Designing a nanobody against a DUF4240 domain-containing protein

The target is a DUF4240 domain-containing protein from Actinomycetes: MVEAALPKFLGNLRSAGEGLSAQELTDLDRVVERKLYDIDRADVQAVTDGSDDGFLYARGFIVAMGRDFYTAVAEDPETAVPDAECERMCYFFAHLHHERHGAFPDTGSGISRESCSNPAGWPR

The starting nanobody, numbered sequentially along its chain, is: QVQLVESGGGLVQAGGSLRLACIASGRSISGLFIAWFRQAPGKEREFVAAIFILVGIPYYGESVKGRFTISRDNAKNTVYLQMNRLKPEDTAVYFCAAVNGLPRYISDPKQYSFWGQGTQVTVSS

Predicted complex (target, then binder):
């Protein structure tokens, strides 16, 4: 998926999410959370956006592009597209859960979506 | 560890406007969920507005929706509350509050870890 197709993709994703329960939205948010966390790595940041917020949005783009692209970047960060961002993907299901149920989801994961928060990705 | 300081409170006529600032120090506001609460004498703290800094999404209490606007300026480590069409019912001490990540219930003061000292807003009729 190219960056120009993201608004349509996100619109379709929102429509697909309208019928989901609070638990289903929480489960999807947990998936996104984990995917963002697993590519929170210095080598991925080096080929994407160097700012903290920009790197989160770049990871959002990688998640939004789907399984094959995500896996390719996770295995070889040089696959990533510089300057591509998808801010809306980062908390998409959390936002939808709040809109529909009056609360943000509790994923129970104990991890953060912030850049540099995954110790395994930022070696010394 | 973040310290929050509010400014911009004061006396204003009904129908007027004020802009509050919540200035953070000790760390970047990136990653914080920052909210304004207000408290009139003898009443519980009431949720006013909030913003999740990482994605810039604002949230508003029903009594202020359409009149107040929350915004961020990451370069100044500051969150603003623009208050328009003020009413005597808006009279309160306004507090800035923050928490790391997403609070489960944004309108619950117990969800917030860091609090400012408050700034008085008085709206005369």
């Amino acid at each position: 998926m190219v960056e120009a197709a993201l608004p349509k993709f996100l619109g379709n994703l929102r429509s697909a999410g309208e019928g989901l329960s609070a638990q289903e939205l929480t489960d999807l948010d947990r998936v996104v959370e984990r995917k963002l966390y697993d590519i929170d790595r210095a080598d991925v940041q080096a080929v994407t956006d160097g700012s903290d917020d920009g790197f989160l949005y770049a990871r959002g783009f990688i998640v939004a592009m789907g399984r094959d692209f995500y896996t390719a970047v996770a295995e070889d960060p040089e696959t990533a597209v510089p300057d591509a961002e998808c801010e809306r993907m980062c908390y998409f299901f959390a936002h939808l859960h709040h809109e529909r149920h009056g609360a943000f989801p509790d994923t129970g994961s104990g991890i953060s979506r912030e850049s540099c928060s995954n110790p395994a990705g930022w070696p010394r | 560890q973040v310290q929050l300081v509010e400014s911009g409170g004061g006396l204003v006529q009904a129908g007027g406007s004020l802009r509050l600032a919540c200035i953070a120090s000790g760390r970047s506001i990136s990653g914080l969920f920052i909210a304004w609460f207000r408290q009139a004498p003898g009443k519980e703290r009431e949720f006013v507005a909030a913003i999740f800094i990482l994605v810039g999404i604002p949230y508003y209490g029903e009594s202020v929706k359409g009149r107040f606007t929350i915004s961020r300026d990451n370069a100044k480590n500051t969150v603003y509350l623009q208050m328009n069409r003020l009413k005597p019912e808006d009279t309160a001490v306004y507090f800035c509050a923050a928490v790391n990540g997403l609070p489960r219930y944004i309108s619950d003061p117990k969800q917030y870890s860091f609090w400012g000292q408050g700034t008085q807003v008085t709206v005369s009729s």

Every structure and binding effect described here is computed, not measured.

If the binder carried S30R+Y59F, would its predicted binding get stronger? No, it would weaken sharply. In the starting design, Ser30 in CDR1 grazes the target's Asp53, and Tyr59 in CDR2 rests against the target's His98 and Phe104. The variant cannot be placed reliably, so its contacts offer no explanation.

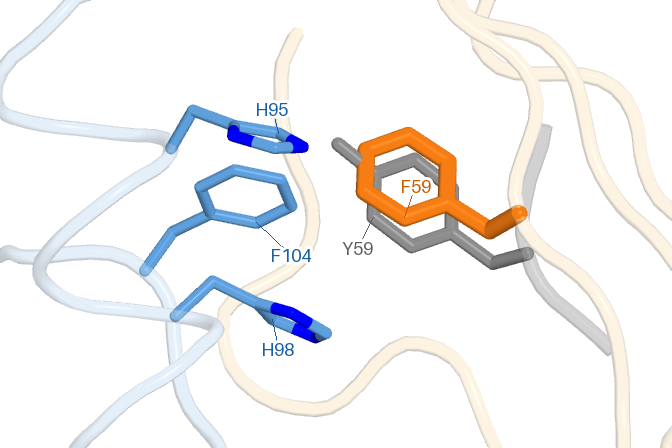
Y59F beside the target's His95, His98 and Phe104, with the old side chain gray, the new one orange and target residues blue. Each close-up shows one of several predicted models, with close polar atoms joined by dashes; only those that persist from model to model count as bonds in the text.

Does the S30R+F52H variant gain or lose predicted affinity? It loses affinity. The binder's Phe52, in CDR2, lies against the target's Tyr91, and histidine offers a smaller, more polar ring. With no dependable model of the complex, the loss cannot be assigned to either replacement.

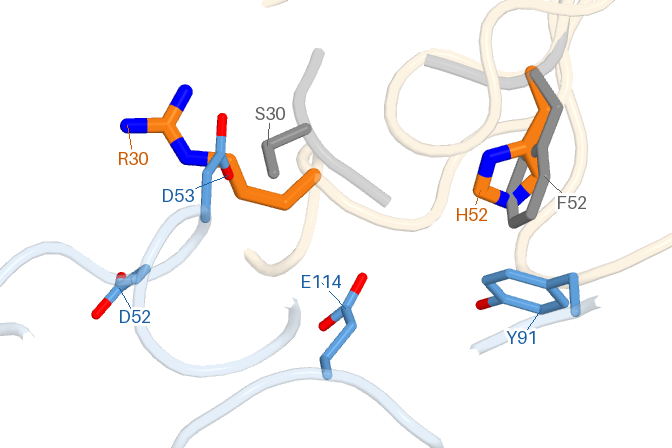
S30R+F52H near the target's Asp52, Asp53, Tyr91 and Glu114.

Does L54P+Y59F undermine what the starting design does well? Yes, predicted binding falls. The binder's Leu54 touches the target's Leu56 and Tyr91, and its backbone hydrogen-bonds to the target's Tyr57. Proline would stiffen CDR2, but the variant's position is too uncertain to show the consequences.

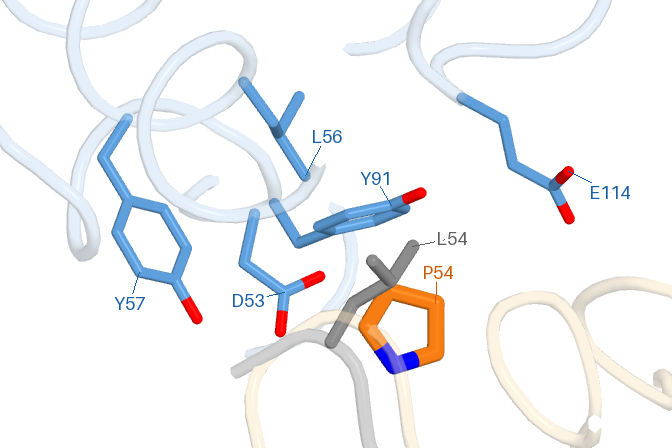
L54P among the target's Leu56, Tyr57, Tyr91 and Glu114.

Say we engineer I57Y+R104Y into the binder. Is the prediction a gain, a loss or no real change? A large loss. The binder's Ile57 leans on the target's His95, while its Arg104, in CDR3, pairs backbone to backbone with the target's Phe104 and touches Asp106. Two bulky rings may fit poorly here, though no trustworthy structure confirms it.

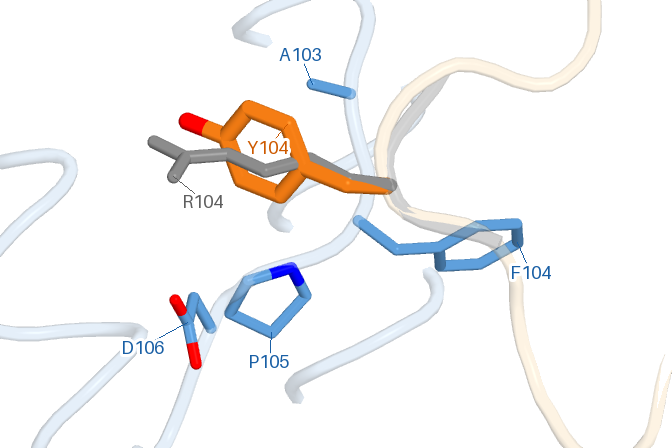
R104Y overlaid on the earlier design's pose, beside the target's Ala103, Phe104 and Asp106.

Would S30I+Y105R strengthen predicted binding? No, it would become much weaker. The binder's Tyr105 covers Ala103 in a target loop, and a charged arginine may suit that small nonpolar partner poorly. Isoleucine also puts a greasy group near the target's acidic Asp53. No reliable pose emerges to test either idea.

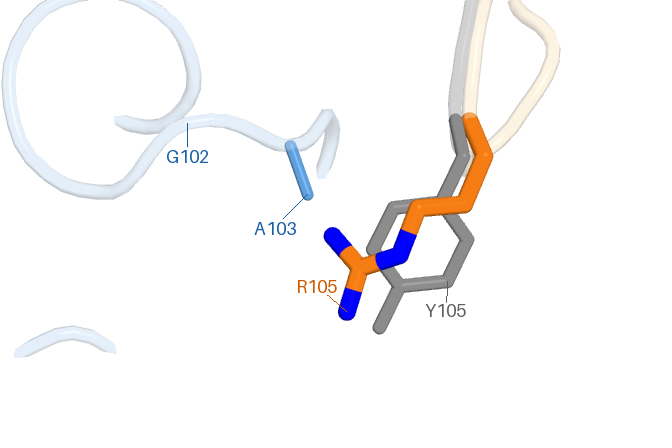
Y105R next to the target's Gly102 and Ala103.

Is S30R+L54P expected to gain or lose affinity? It gains, and becomes the current lead. Where Ser30 only brushed the target's Asp53, Arg30 reaches its Asp52, bringing positive charge to an acidic patch. Pro54 keeps the backbone hydrogen bond to the target's Tyr57 and trades contact with Leu56 and Tyr91 for Glu114. The binder's Arg104 adds a hydrogen bond to the backbone of the target's Phe104. Both replacements have lost with other partners, so the benefit may depend on the pairing.

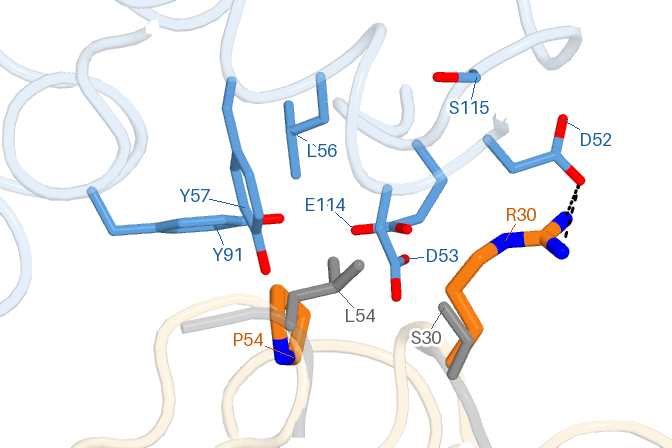
S30R+L54P with the target's Asp52, Asp53, Tyr57, Tyr91 and Glu114.

Does L102W+R104N undermine the current lead? Yes, and the predicted damage is severe. The binder's Leu102 nestles against the target's Tyr91 and Phe104, where tryptophan may be too large. The shorter asparagine may also fail to reproduce Arg104's hydrogen bonding to the target backbone. These remain guesses, because the variant has no well-defined placement.

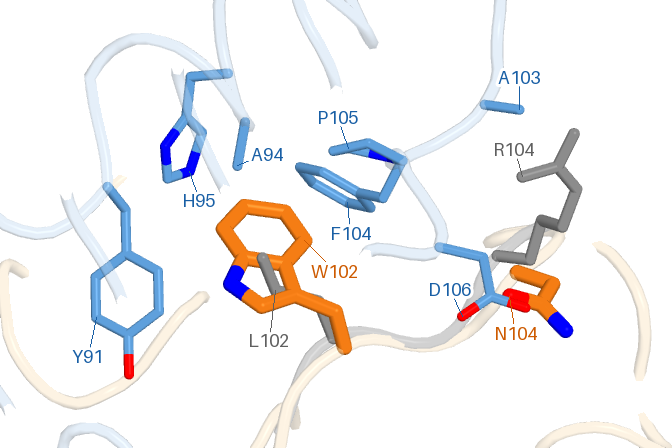
L102W+R104N overlaid on the earlier design's pose, near the target's Tyr91, His95, Phe104 and Asp106.

Suppose we introduce R30K+V55Y. Does predicted binding rise, fall or hold? It falls. Lys30 exchanges arginine's contact with the target's Asp52 for a salt bridge to Asp53, while the binder's framework residue Asn74 loses its hydrogen bond to Asp53. Val55 sat against the target's Glu87 and Tyr91, whereas Tyr55 presses into that helix, hydrogen-bonding to its backbone around Glu87 to Phe92 and touching His95. So close an approach may mean crowding, a reminder that extra contacts need not help.

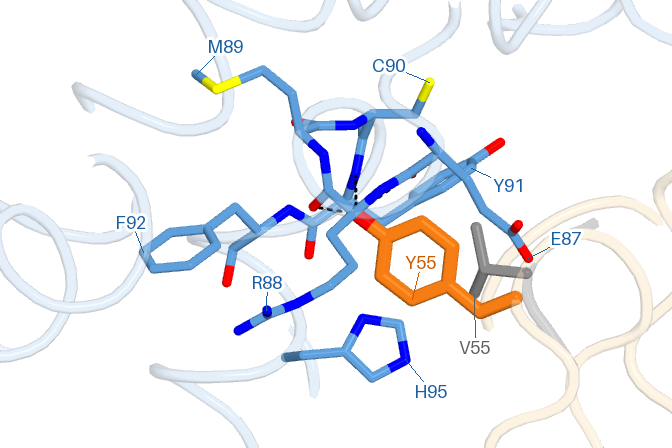
V55Y against the target's Glu87 to Phe92 and His95.

If the binder carried V55T+Y59F, would predicted binding get stronger? Yes, and this becomes the current lead. Threonine is about valine's size but has a hydroxyl. Thr55 keeps the target's Tyr91, gives up Glu87 and hydrogen-bonds to His95. Phe59 touches the target's His95, His98 and Phe104 just as Tyr59 did in the previous lead, suggesting that the ring is what matters there. The binder's Pro54 also picks up the target's Tyr91. The round does not separate the two replacements' contributions.

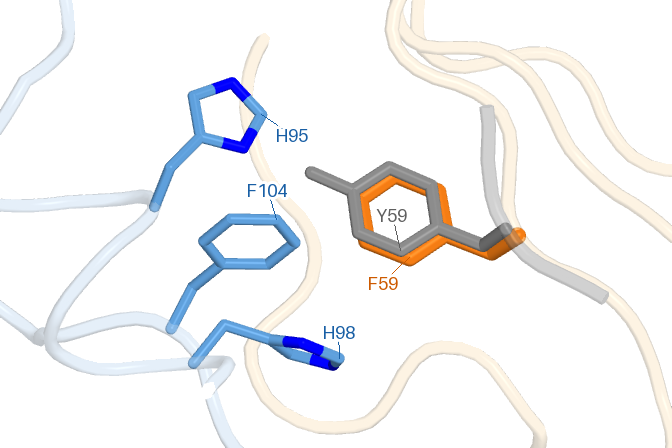
Y59F facing the target's His95, His98 and Phe104.

Does the I57T+Y105M variant gain or lose predicted affinity? It loses affinity. The binder's Thr57 still meets the target's His95, and Met105 still meets Ala103, but the binder's Ile106 loses contact with the target's His98. The smaller threonine and more flexible methionine may support this side of the interface less well.

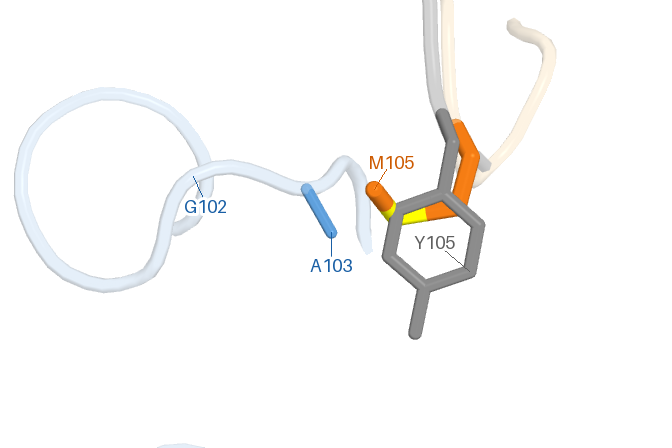
Y105M beside the target's Gly102 and Ala103.

Does F52A+R104E undercut the current lead? Yes, predicted binding drops steeply. Alanine removes the binder's ring from the target's Tyr91, and glutamate puts a negative charge where Arg104 touched the target's Asp106. Lost packing and charge repulsion are both plausible, but the complex is too uncertain to tell.

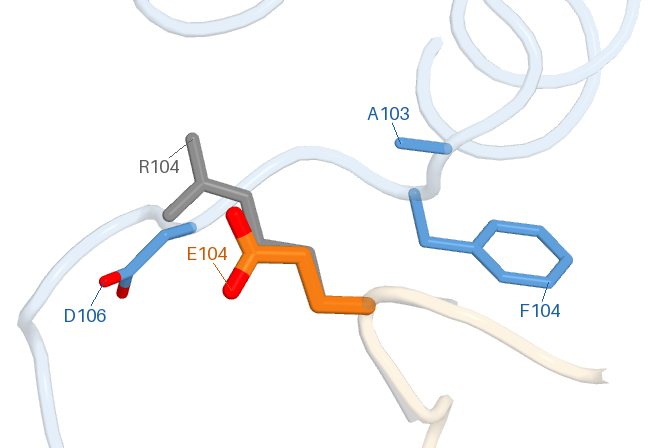
R104E overlaid on the earlier design's pose, near the target's Ala103, Phe104 and Asp106.

Say we build in F33Y+Y105R. Is that a predicted gain, a loss or neither? A large loss, with no credible binding pose. The binder's Phe33, in CDR1, lies against the target's Phe104, and tyrosine adds a polar hydroxyl to that nonpolar contact. Y105R, facing the target's Ala103, has now appeared in two large losses, which makes it suspect without isolating it.

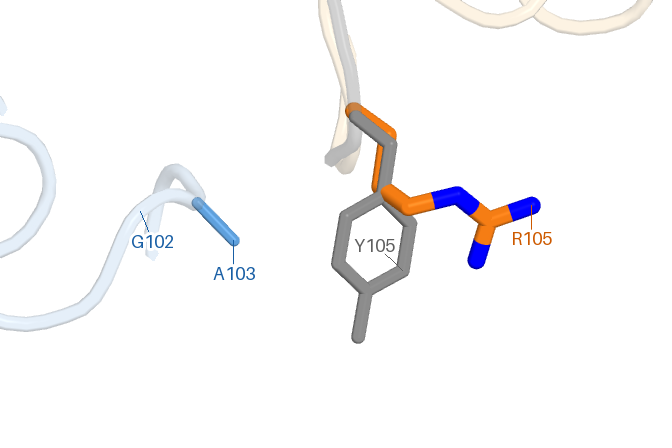
Y105R alongside the target's Gly102 and Ala103.

Would F52Y+F59P make the modelled binding stronger? No, far weaker. Tyr52 adds a hydroxyl to the binder's ring beside the target's Tyr91. Pro59 removes the ring that spans the target's His95, His98 and Phe104, and may distort the binder's backbone. That looks the harsher change, although no reliable structure settles it.

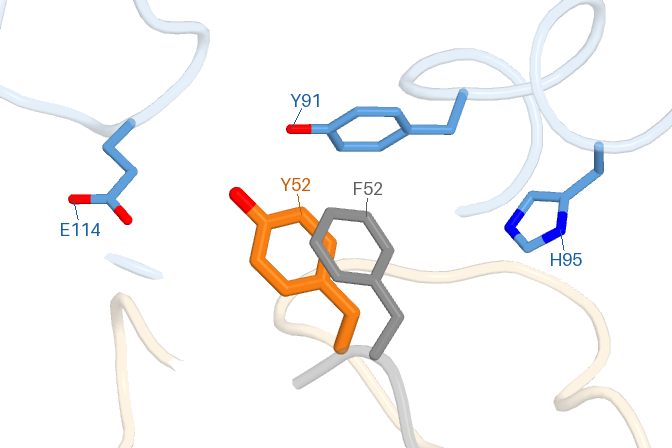
F52Y near the target's Tyr91, His95 and Glu114.

Does P54L+R104E gain or lose computed affinity? It loses heavily, and its placement is uncertain. Leu54 restores the starting residue where Pro54 touched the target's Tyr91 and Glu114 and bonded to Tyr57. Glu104 again brings an acid near the target's Asp106. Every variant lacking the binder's Arg104 has fared badly, though each carries a second replacement.

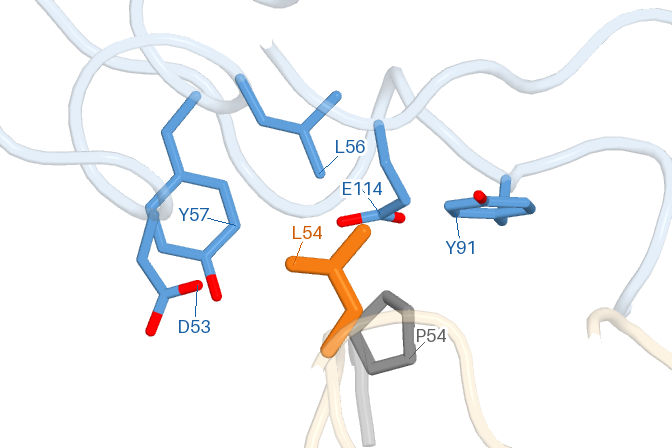
P54L overlaid on the earlier design's pose, among the target's Leu56, Tyr57, Tyr91 and Glu114.

Does F52H+T55V undermine the current lead? No, it builds on it, improving predicted binding and taking over as lead. His52 keeps phenylalanine's contact with the target's Tyr91 and also touches and hydrogen-bonds to His95. Val55 gives up threonine's bond to His95 and its contact with Tyr91, settling against the target's Glu87 and His95. The binder's Arg30 leaves the target's Asp52. The hydrogen bond to His95 thus passes from one binder position to another, which may explain why the pair works although F52H lost in an earlier setting.

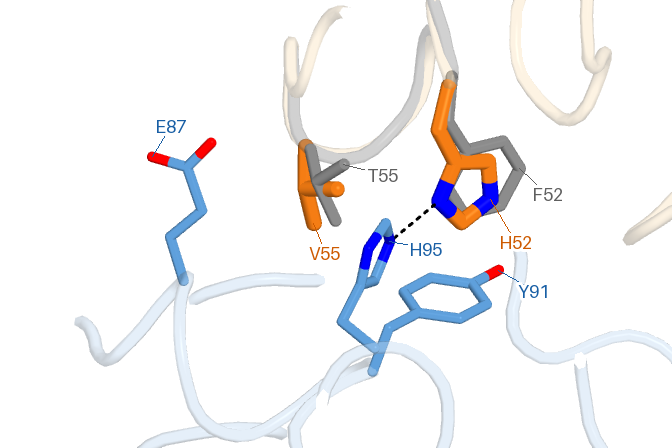
F52H+T55V with the target's Glu87, Tyr91 and His95.

Suppose we add G31K+V55A. Is the forecast a gain, a loss or no real change? A large loss. The binder's Gly31 only skimmed the target's Glu114, whereas Lys31 contacts it and forms a salt bridge with the target's Asp52. However, Ala55 keeps only the target's His95, losing Glu87, and the binder's Asn74 loses its hydrogen bond to the target's Asp53. The new salt bridge apparently cannot make up for these losses, or for any strain from replacing a flexible glycine.

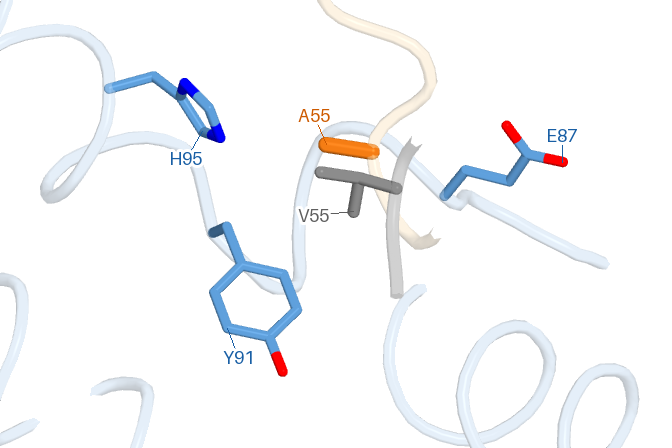
V55A near the target's Glu87, Tyr91 and His95.

The best design overall carries S30R+F52H+L54P+Y59F, with a confidently modelled interface and far better predicted binding than the start: QVQLVESGGGLVQAGGSLRLACIASGRSIRGLFIAWFRQAPGKEREFVAAIHIPVGIPFYGESVKGRFTISRDNAKNTVYLQMNRLKPEDTAVYFCAAVNGLPRYISDPKQYSFWGQGTQVTVSS

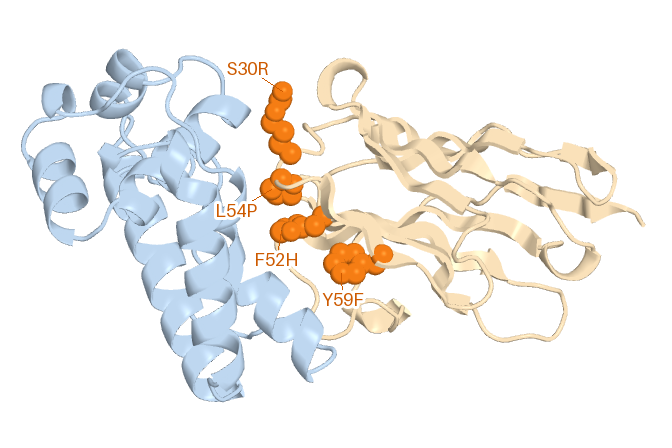
The whole final complex, with the target pale blue, the binder pale orange and side chains that differ from the start as orange spheres.

The predictions favor a binder that covers the target's helical Tyr91, His95 and His98 together with Phe104 in the adjoining loop. On the binder, that means the nonpolar Phe33, Leu102 and Ile106 around the target's Phe104, an aromatic ring at 59, and Ile57 against the target's His95. Position 55 does best with a compact, branched valine or threonine, and the two most improved designs hydrogen-bond to the target's His95 from Thr55 or His52.

At the edges, the predictions favor the binder's Arg30 paired with Pro54. In the best design, Arg30 forms a salt bridge with the target's Asp53, which the binder's Asn74 also bonds to, while Pro54 keeps the backbone bond to the target's Tyr57. In CDR3, they favor keeping Arg104 bonded to the backbone of the target's Phe104, and Tyr105 over its Ala103.

They disfavor variants that replace the binder's Arg104, put arginine at 105, strip the ring from 52 or 59, or make 55 much larger or smaller. Because every round changes two residues, these warnings apply most firmly to the pairs tried. All four replacements in the best design also appear in losing variants, so each needs to be judged with its partners.